Designing an antibody Fv against an archaeal DUF1805 protein

The starting design is an antibody Fv that sits across two helical patches of an archaeal DUF1805 domain-containing protein. All structures and binding outcomes here come from computation, not measurement.

Target: MLIEQIPLENGCALGLRFEMQKYPLLVIRAEKGFLMCGYLNVSAAETLGDVAVKVKGVQSFGDMLKATVVEVTKFARELGVETGMTGREALEKMF

Starting design: VH: DVQLQESGPGLVKPSQSLSLTCTVTGYSITRDYYWNWIRQFPGNELEWMGYINSGGNTKYNPSLKSRISITRDTSKNQFFLQLNPVTTEDTATYYCAREDYTTGLFDYWGQGTLVTVSA VL: DIKMTQSPSLMSASPGEKVTMTCSASSSVSYVYWYQQKPRSSPKPWIYLTKNLASGVPARFSGSGSGTSYSLTISSMEAEDAATYYCQQNRYYPYTFGAGTKLEIK

Modelled complex:
Amino acid sequence: MLIEQIPLENGCALGLRFEMQKYPLLVIRAEKGFLMCGYLNVSAAETLGDVAVKVKGVQSFGDMLKATVVEVTKFARELGVETGMTGREALEKMF
Amino acid sequence: DVQLQESGPGLVKPSQSLSLTCTVTGYSITRDYYWNWIRQFPGNELEWMGYINSGGNTKYNPSLKSRISITRDTSKNQFFLQLNPVTTEDTATYYCAREDYTTGLFDYWGQGTLVTVSA
Amino acid sequence: DIKMTQSPSLMSASPGEKVTMTCSASSSVSYVYWYQQKPRSSPKPWIYLTKNLASGVPARFSGSGSGTSYSLTISSMEAEDAATYYCQQNRYYPYTFGAGTKLEIK
């Protein structure tokens, strides 16, 4: 398991990496919400009222920042996060 | 100090394969970052060719699809470019460069190696 | 592919003049990157994420812009600033560069 600080323009995020079998479980948490990899469930985050966004096909924190956001929760949309932006852009809106 | 150095033949015949090596010192290519190939044509136009990331995953410029392969040897801390087949239009200076995953910046570049494709 | 169009292709400035060059993207991009290149040298990192100076870059440089329109500004031209400047985007694959603005000292 790896926990890493990821400096972004509007704040410092916290990255969590846990090795699964073939692919890592990846999360990057900002101040107001988080970016999840394909292992995690957006519907669950939606039900909990989280500010959450999902990217797919990622194997590193760098991949997470570059990847295109494919799902967003209602509260993430209220911060201006949209599908089609990068994970970096989404995280920058969560500080 | 991080350094990148390109090496390989400077002259290649059309229809043959171009093979280049980037040797990285001062940083492990398996640790972080994206390890890129970028070329500059005689008219000074820059073209991104592709990368191999720290986990060994690749991404290629579609314009080079089916002709390009980027691989690595982690024990030697090297990554490689193959372009096959080549034409005279592939004459360029070839750079390897490190892409910082947190900023997206190409923060270290090799000195470049000129490859001429000529009969 | 996102086309990055730099203007002007060539410009001159005297020491102390303010210099502004532009970079236009064919579709909206999130950030632009700038590289400085001098003859017979590799490109050097210059500006990243539109406005942040790379290590060692003098404070007289600045970057700005959003969407499709970006610029690099030198508040007061120095002889050492004569170089070619390339803009680059990495929002969409493939990454693409502009054709460069060559800046000469008068």

Binder residues carry H: or L: for the heavy or light chain and are numbered sequentially along each chain. Target residues have no prefix.

At the first patch, H:Y34 and H:Y101 lie against the helix spanning F61 to K66, while H:E99 and L:Y95 hold K66. At the second, L:S30, L:Y31 and L:L49 cover R88 and E89, and L:R91 reaches the adjoining loop. The starting design is our first running best.

Step 1. As long as L:R91->Q is included, the binder is predicted to underperform the running best by far. This CDR-L3 arginine hydrogen-bonds to the G84 backbone and rests against T86. With glutamine, the model finds no reliable placement for the binder. Glutamine can donate hydrogen bonds too, so the missing length or charge may be what matters.

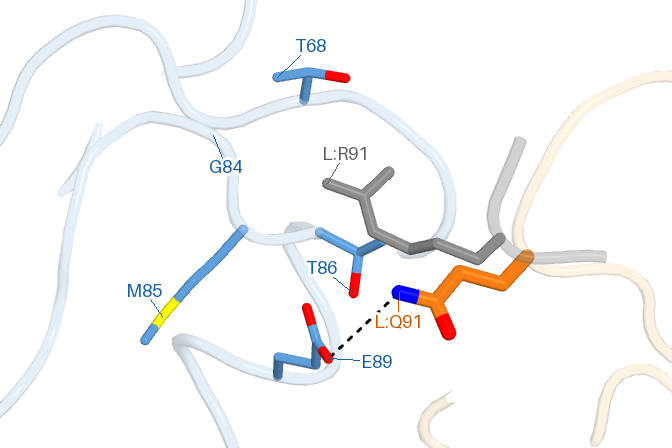
L:R91->Q near G84, T86 and E89, with the old side chain gray, the new one orange and target residues blue. Each close-up shows one of several predicted models, with close polar atoms joined by dashes; the description keeps to bonds found in a majority of the models.

Step 2. Swap in L:L49->Y and the binder ends up much weaker in the prediction. The CDR-L2 leucine lies against R88, whereas the tyrosine variant has no dependable pose. A rigid ring may be too bulky here.

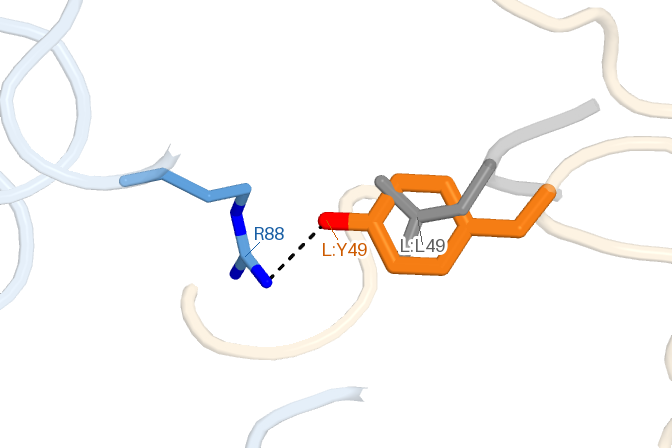
L:L49->Y beside R88.

Step 3. Introduce H:T103->L/L:R91->P/L:Y95->A and what you get is a steep decline in predicted binding. H:T103, in CDR-H3, only grazes R88, but the other two residues hydrogen-bond to G84 and K66, which proline and alanine side chains cannot do. The binding arrangement becomes uncertain, and we cannot divide the blame among the mutations.

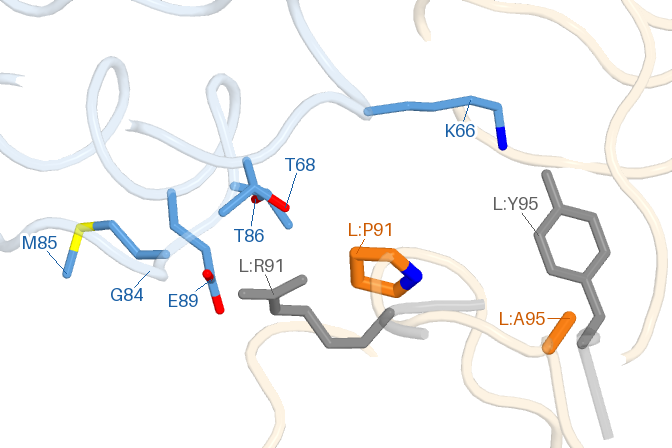
L:R91->P and L:Y95->A with K66, G84, T86 and E89.

Step 4. With H:Y101->R included, the binder is expected to fall far behind the running best. The CDR-H3 tyrosine hydrogen-bonds to E4 and lies on F61 and G62. Arginine could in principle pair with E4, yet no convincing complex emerges. This surface probably needs a ring more than a complementary charge.

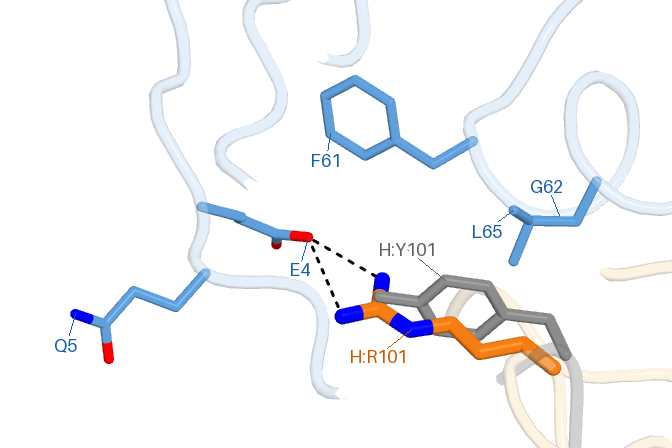
H:Y101->R among E4, F61, G62 and L65.

Step 5. Swap in L:L49->F and the modelled binder ends up far weaker. Leucine's contact with R88 again gives way to an uncertain pose. Since phenylalanine lacks tyrosine's hydroxyl, the ring itself is the likely problem in both variants.

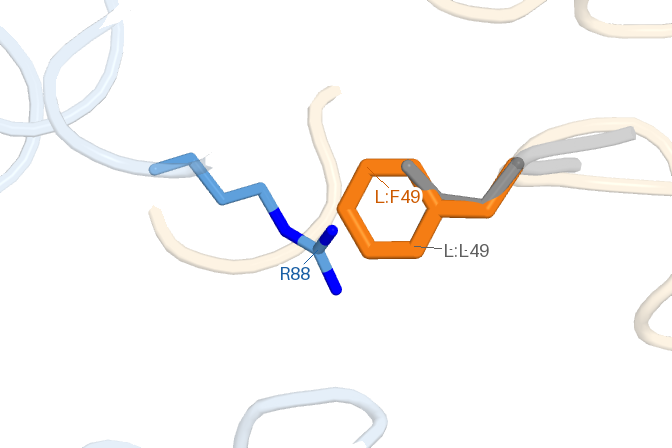
L:L49->F beside R88.

Step 6. Introduce L:Y95->R and predicted binding drops sharply. The CDR-L3 tyrosine hydrogen-bonds to K66, and the arginine variant cannot be placed with confidence. A positive charge beside a lysine is plausibly repulsive. None of the mutations so far is kept.

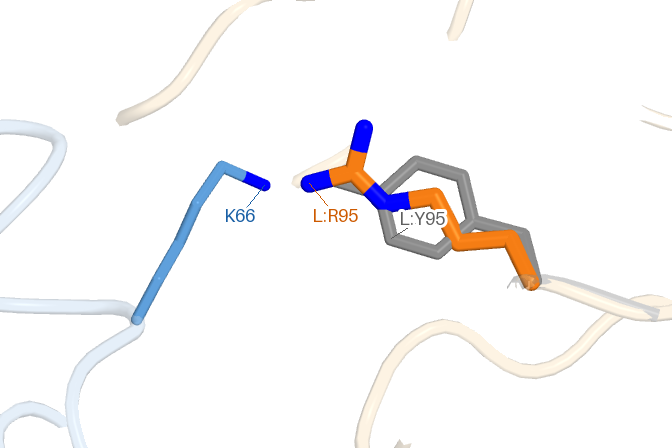
L:Y95->R near K66, with the variant laid onto the earlier design's pose.

Step 7. As long as H:T30->N/H:Y34->F/H:G104->E is included, the binder is predicted to outbind the running best by a wide margin. H:30, in CDR-H1, makes no lasting target contact as either residue. Nearby, H:F34 still covers G62 and K66 but gives up tyrosine's hydrogen bonds to D63. In CDR-H3, a glycine that only brushed R88 becomes a glutamate that lies along it and forms a salt bridge.

The surroundings adjust as well. L:Y31 and L:L49 leave R88, L:L49 meets E9, L:R91 meets E89, and the H:Y101 backbone bonds to R88. The new salt bridge is an attractive explanation, but this step does not isolate it. All three mutations enter the new running best.

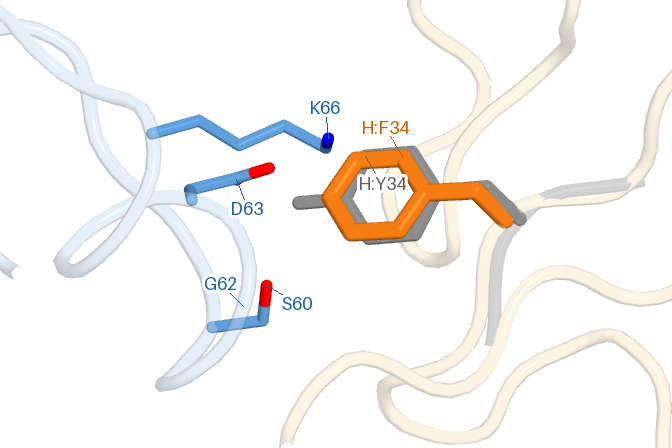
H:Y34->F with G62, D63 and K66.

Step 8. Swap in L:Y95->I and the binder ends up weaker by prediction. Isoleucine cannot hydrogen-bond to K66 and makes no persistent target contact. L:Y93 bonds to K66 instead, while H:Y101 loses touch with I6 and L:L49 with E9. The substitute bond apparently does not compensate, and tyrosine stays.

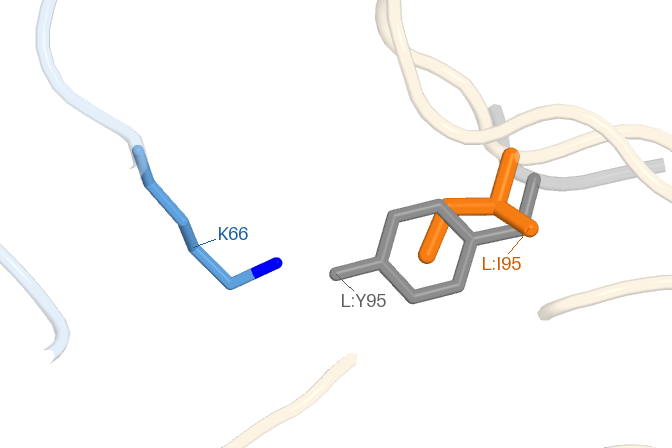
L:Y95->I near K66.

Step 9. Introduce H:Y101->W and what you get is an improvement in computed binding. Tyrosine touches I6, F61 and G62, with hydrogen bonds to E4 and, through its backbone, R88. Tryptophan gives up those bonds but spreads across E4, I6, F61, G62 and L65. L:Y31 and L:L49 also return to R88. Together with step 4, this suggests that covering the largely nonpolar patch matters more than bonding to E4. This becomes the running best.

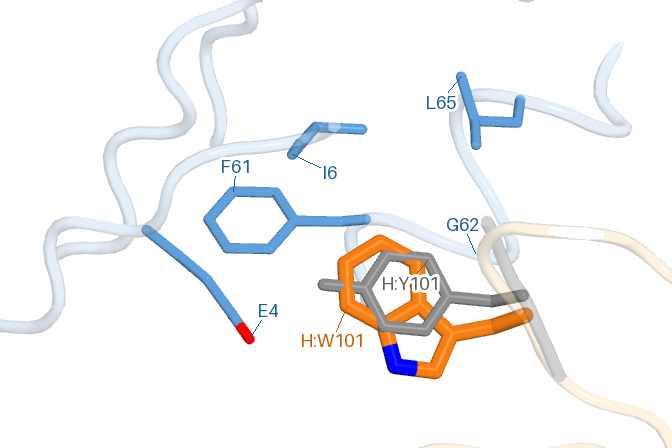
H:Y101->W among E4, I6, F61, G62 and L65.

Step 10. With H:Y51->H included, the binder is predicted to trail the running best. Both residues make only glancing contact with K66 from CDR-H2. H:E104 gains a salt bridge to K66, and L:Y31 comes off R88. The loss at R88 may matter, though the contacts give no clear explanation. The mutation is dropped.

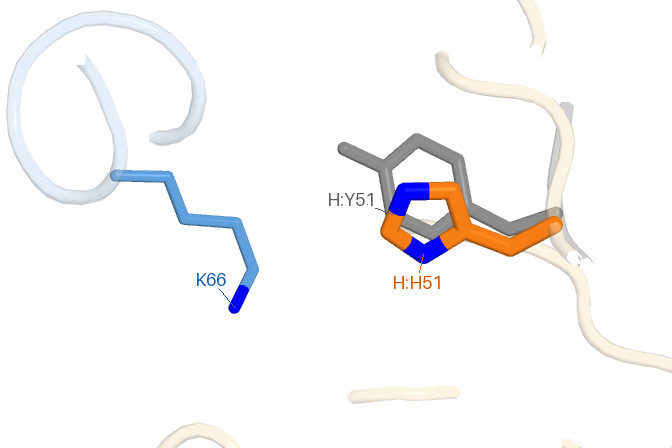
H:Y51->H near K66.

Step 11. Swap in H:W35->I and the model returns a stronger binder. Neither residue keeps a contact with the target from this CDR-H1 position, so the contacts do not explain the gain. An indirect effect on how the loops sit is possible. This is the new running best.

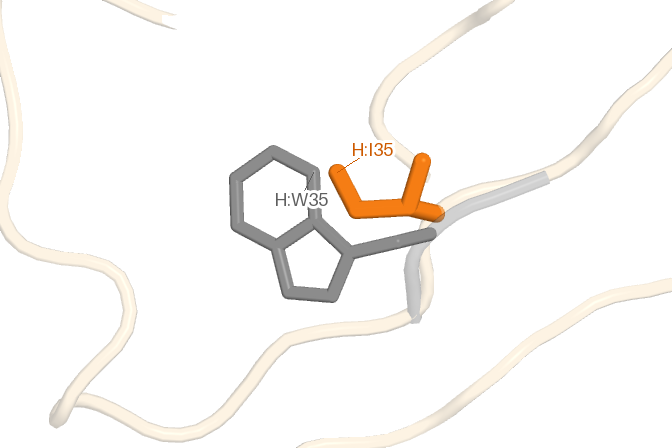
H:W35->I, with no target residue close enough to be drawn.

Step 12. Introduce H:D32->N/L:S30->F/L:N52->L and what you get is a large decline in expected binding. In CDR-H1, H:D32 only skims S60, F61 and G62, whereas asparagine bonds to the F61 backbone. In CDR-L1, phenylalanine still touches E89 but loses serine's hydrogen bond. In CDR-L2, leucine loses asparagine's bond to E9.

Elsewhere H:R31 pairs with E19, and L:Y31 and L:K51 engage E9 as L:L49 leaves it. Replacing polar partners of glutamates with hydrophobic groups is a plausible cost, but no single mutation can be blamed. The set is discarded.

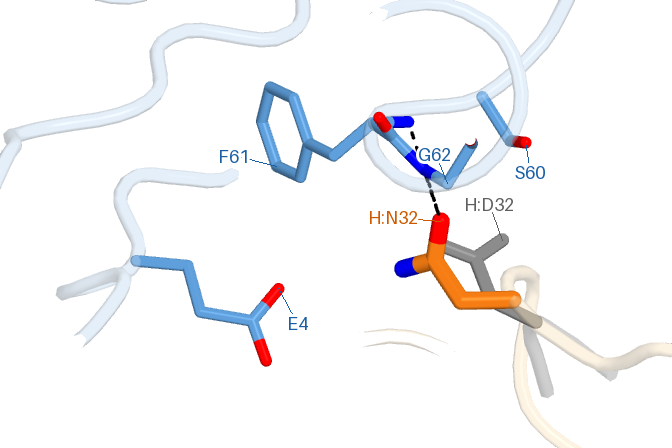
H:D32->N with E4, S60, F61 and G62.

Step 13. As long as H:D32->L is included, the binder is predicted to underperform the running best. Leucine settles against S60 and F61, which aspartate hardly reaches. Added contact is thus no guarantee of a gain, and the reason for the loss is unclear. Aspartate stays.

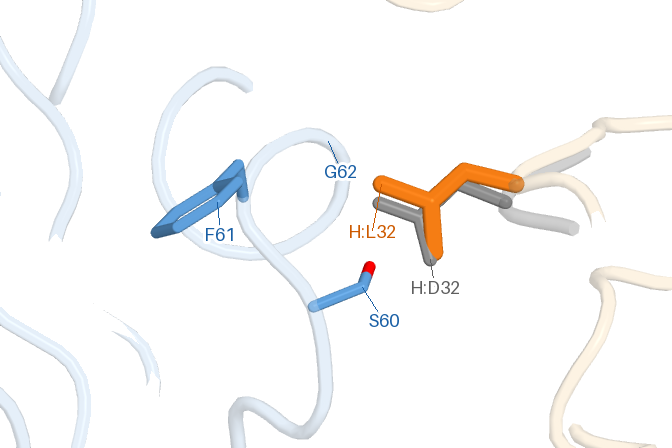
H:D32->L beside S60, F61 and G62.

Step 14. Swap in L:Y31->L and the binder ends up much weaker in the model. The CDR-L1 tyrosine rests on R88, while leucine touches E9 instead. L:S30 loses its bond to E89, L:L49 loses E9 and R88, and L:R91 comes close to the like-charged R88. H:E104 does gain a salt bridge to K66. Aromatic rings suit arginine's flat end, and this one probably helps organize the whole patch. It is retained.

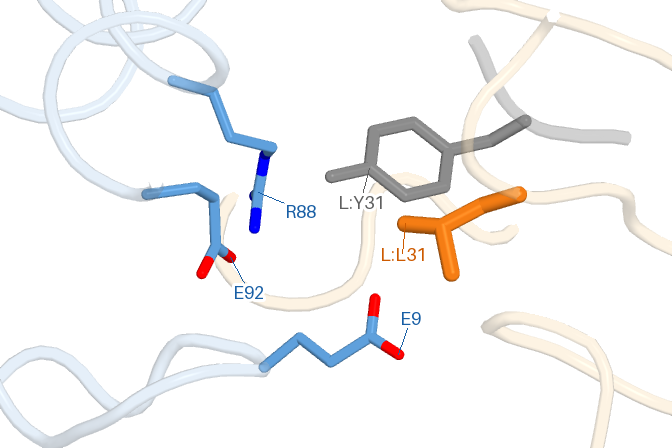
L:Y31->L with E9, R88 and E92.

Step 15. Introduce H:F34->Y and what you get is essentially no shift in predicted binding. Both rings cover G62 and K66. Tyrosine adds hydrogen bonds to D63 and the G62 backbone, perhaps only replacing bonds to water. This reversal suggests that the gain in step 7 came from the other mutations. The running best keeps phenylalanine.

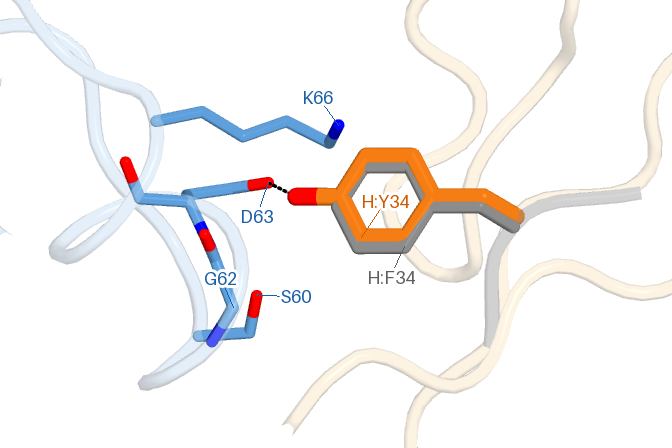
H:F34->Y with G62, D63 and K66.

Step 16. With H:D32->E/H:N53->D/H:T102->V included, the binder is expected to fall short of the running best. Glutamate reaches further than aspartate, touching S60 and F61 and bonding to the F61 and G62 backbone, but it approaches the acidic E4. In CDR-H2, H:53 trades a hydrogen bond to D63 for a like charge beside it. In CDR-H3, valine preserves threonine's contact with P7 and backbone bond to R88. Repulsion is a reasonable suspect, though the mutations are not separated. None is kept.

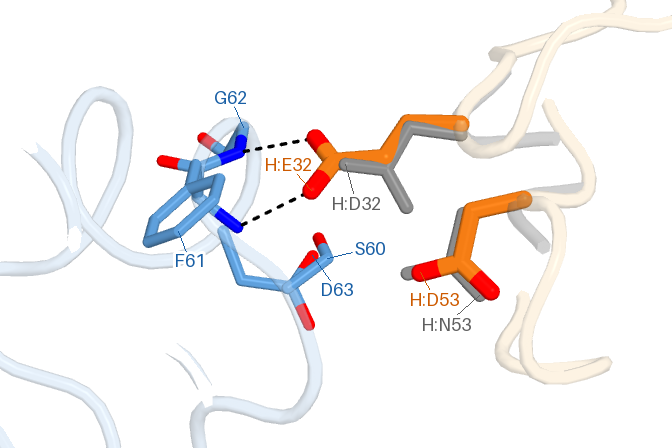
H:D32->E and H:N53->D with S60, F61, G62 and D63.

The overall best is the design from step 11, carrying H:T30->N/H:Y34->F/H:W35->I/H:Y101->W/H:G104->E. Its interface is confidently modelled, and it is predicted to bind far better than the start.

Final design: VH: DVQLQESGPGLVKPSQSLSLTCTVTGYSINRDYFINWIRQFPGNELEWMGYINSGGNTKYNPSLKSRISITRDTSKNQFFLQLNPVTTEDTATYYCAREDWTTELFDYWGQGTLVTVSA VL: DIKMTQSPSLMSASPGEKVTMTCSASSSVSYVYWYQQKPRSSPKPWIYLTKNLASGVPARFSGSGSGTSYSLTISSMEAEDAATYYCQQNRYYPYTFGAGTKLEIK

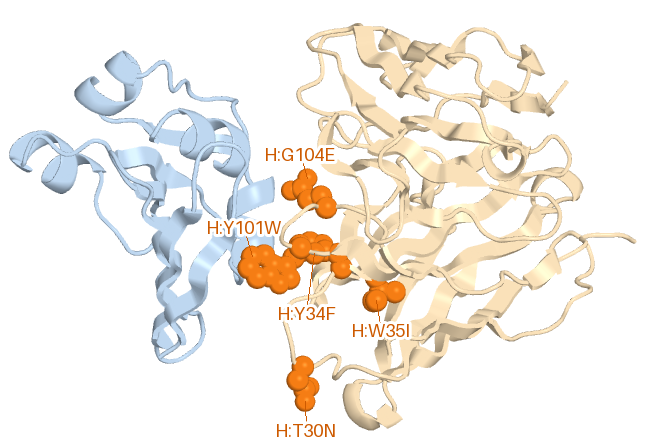
The whole final complex, with the target pale blue, the binder pale orange and side chains that differ from the start as orange spheres.

What does this target want? Around the F61 helix, the predictions favor a large aromatic at H:101, with tryptophan the best tried, and accept either phenylalanine or tyrosine at H:34. K66 is met by an acid at H:99 and a hydrogen-bonding tyrosine at L:95.

Around R88, they favor tyrosine at L:31, leucine at L:49 and arginine at L:91, which reaches G84, T86 and E89. The best design also gives R88 a glutamate at H:104 and a backbone bond from H:102, and offers small, neutral polar partners to E89, E9 and D63 at L:30, L:52 and H:53. Support for these comes only from combined mutations. Isoleucine is favored at H:35 despite making no steady contact.

The predictions argue against rings at L:49, arginine at H:101 or L:95, aliphatic replacements for the tyrosines at L:31 and L:95, glutamine at L:91, histidine at H:51 and leucine at H:32. More tentatively, they disfavor new acids beside E4 and D63.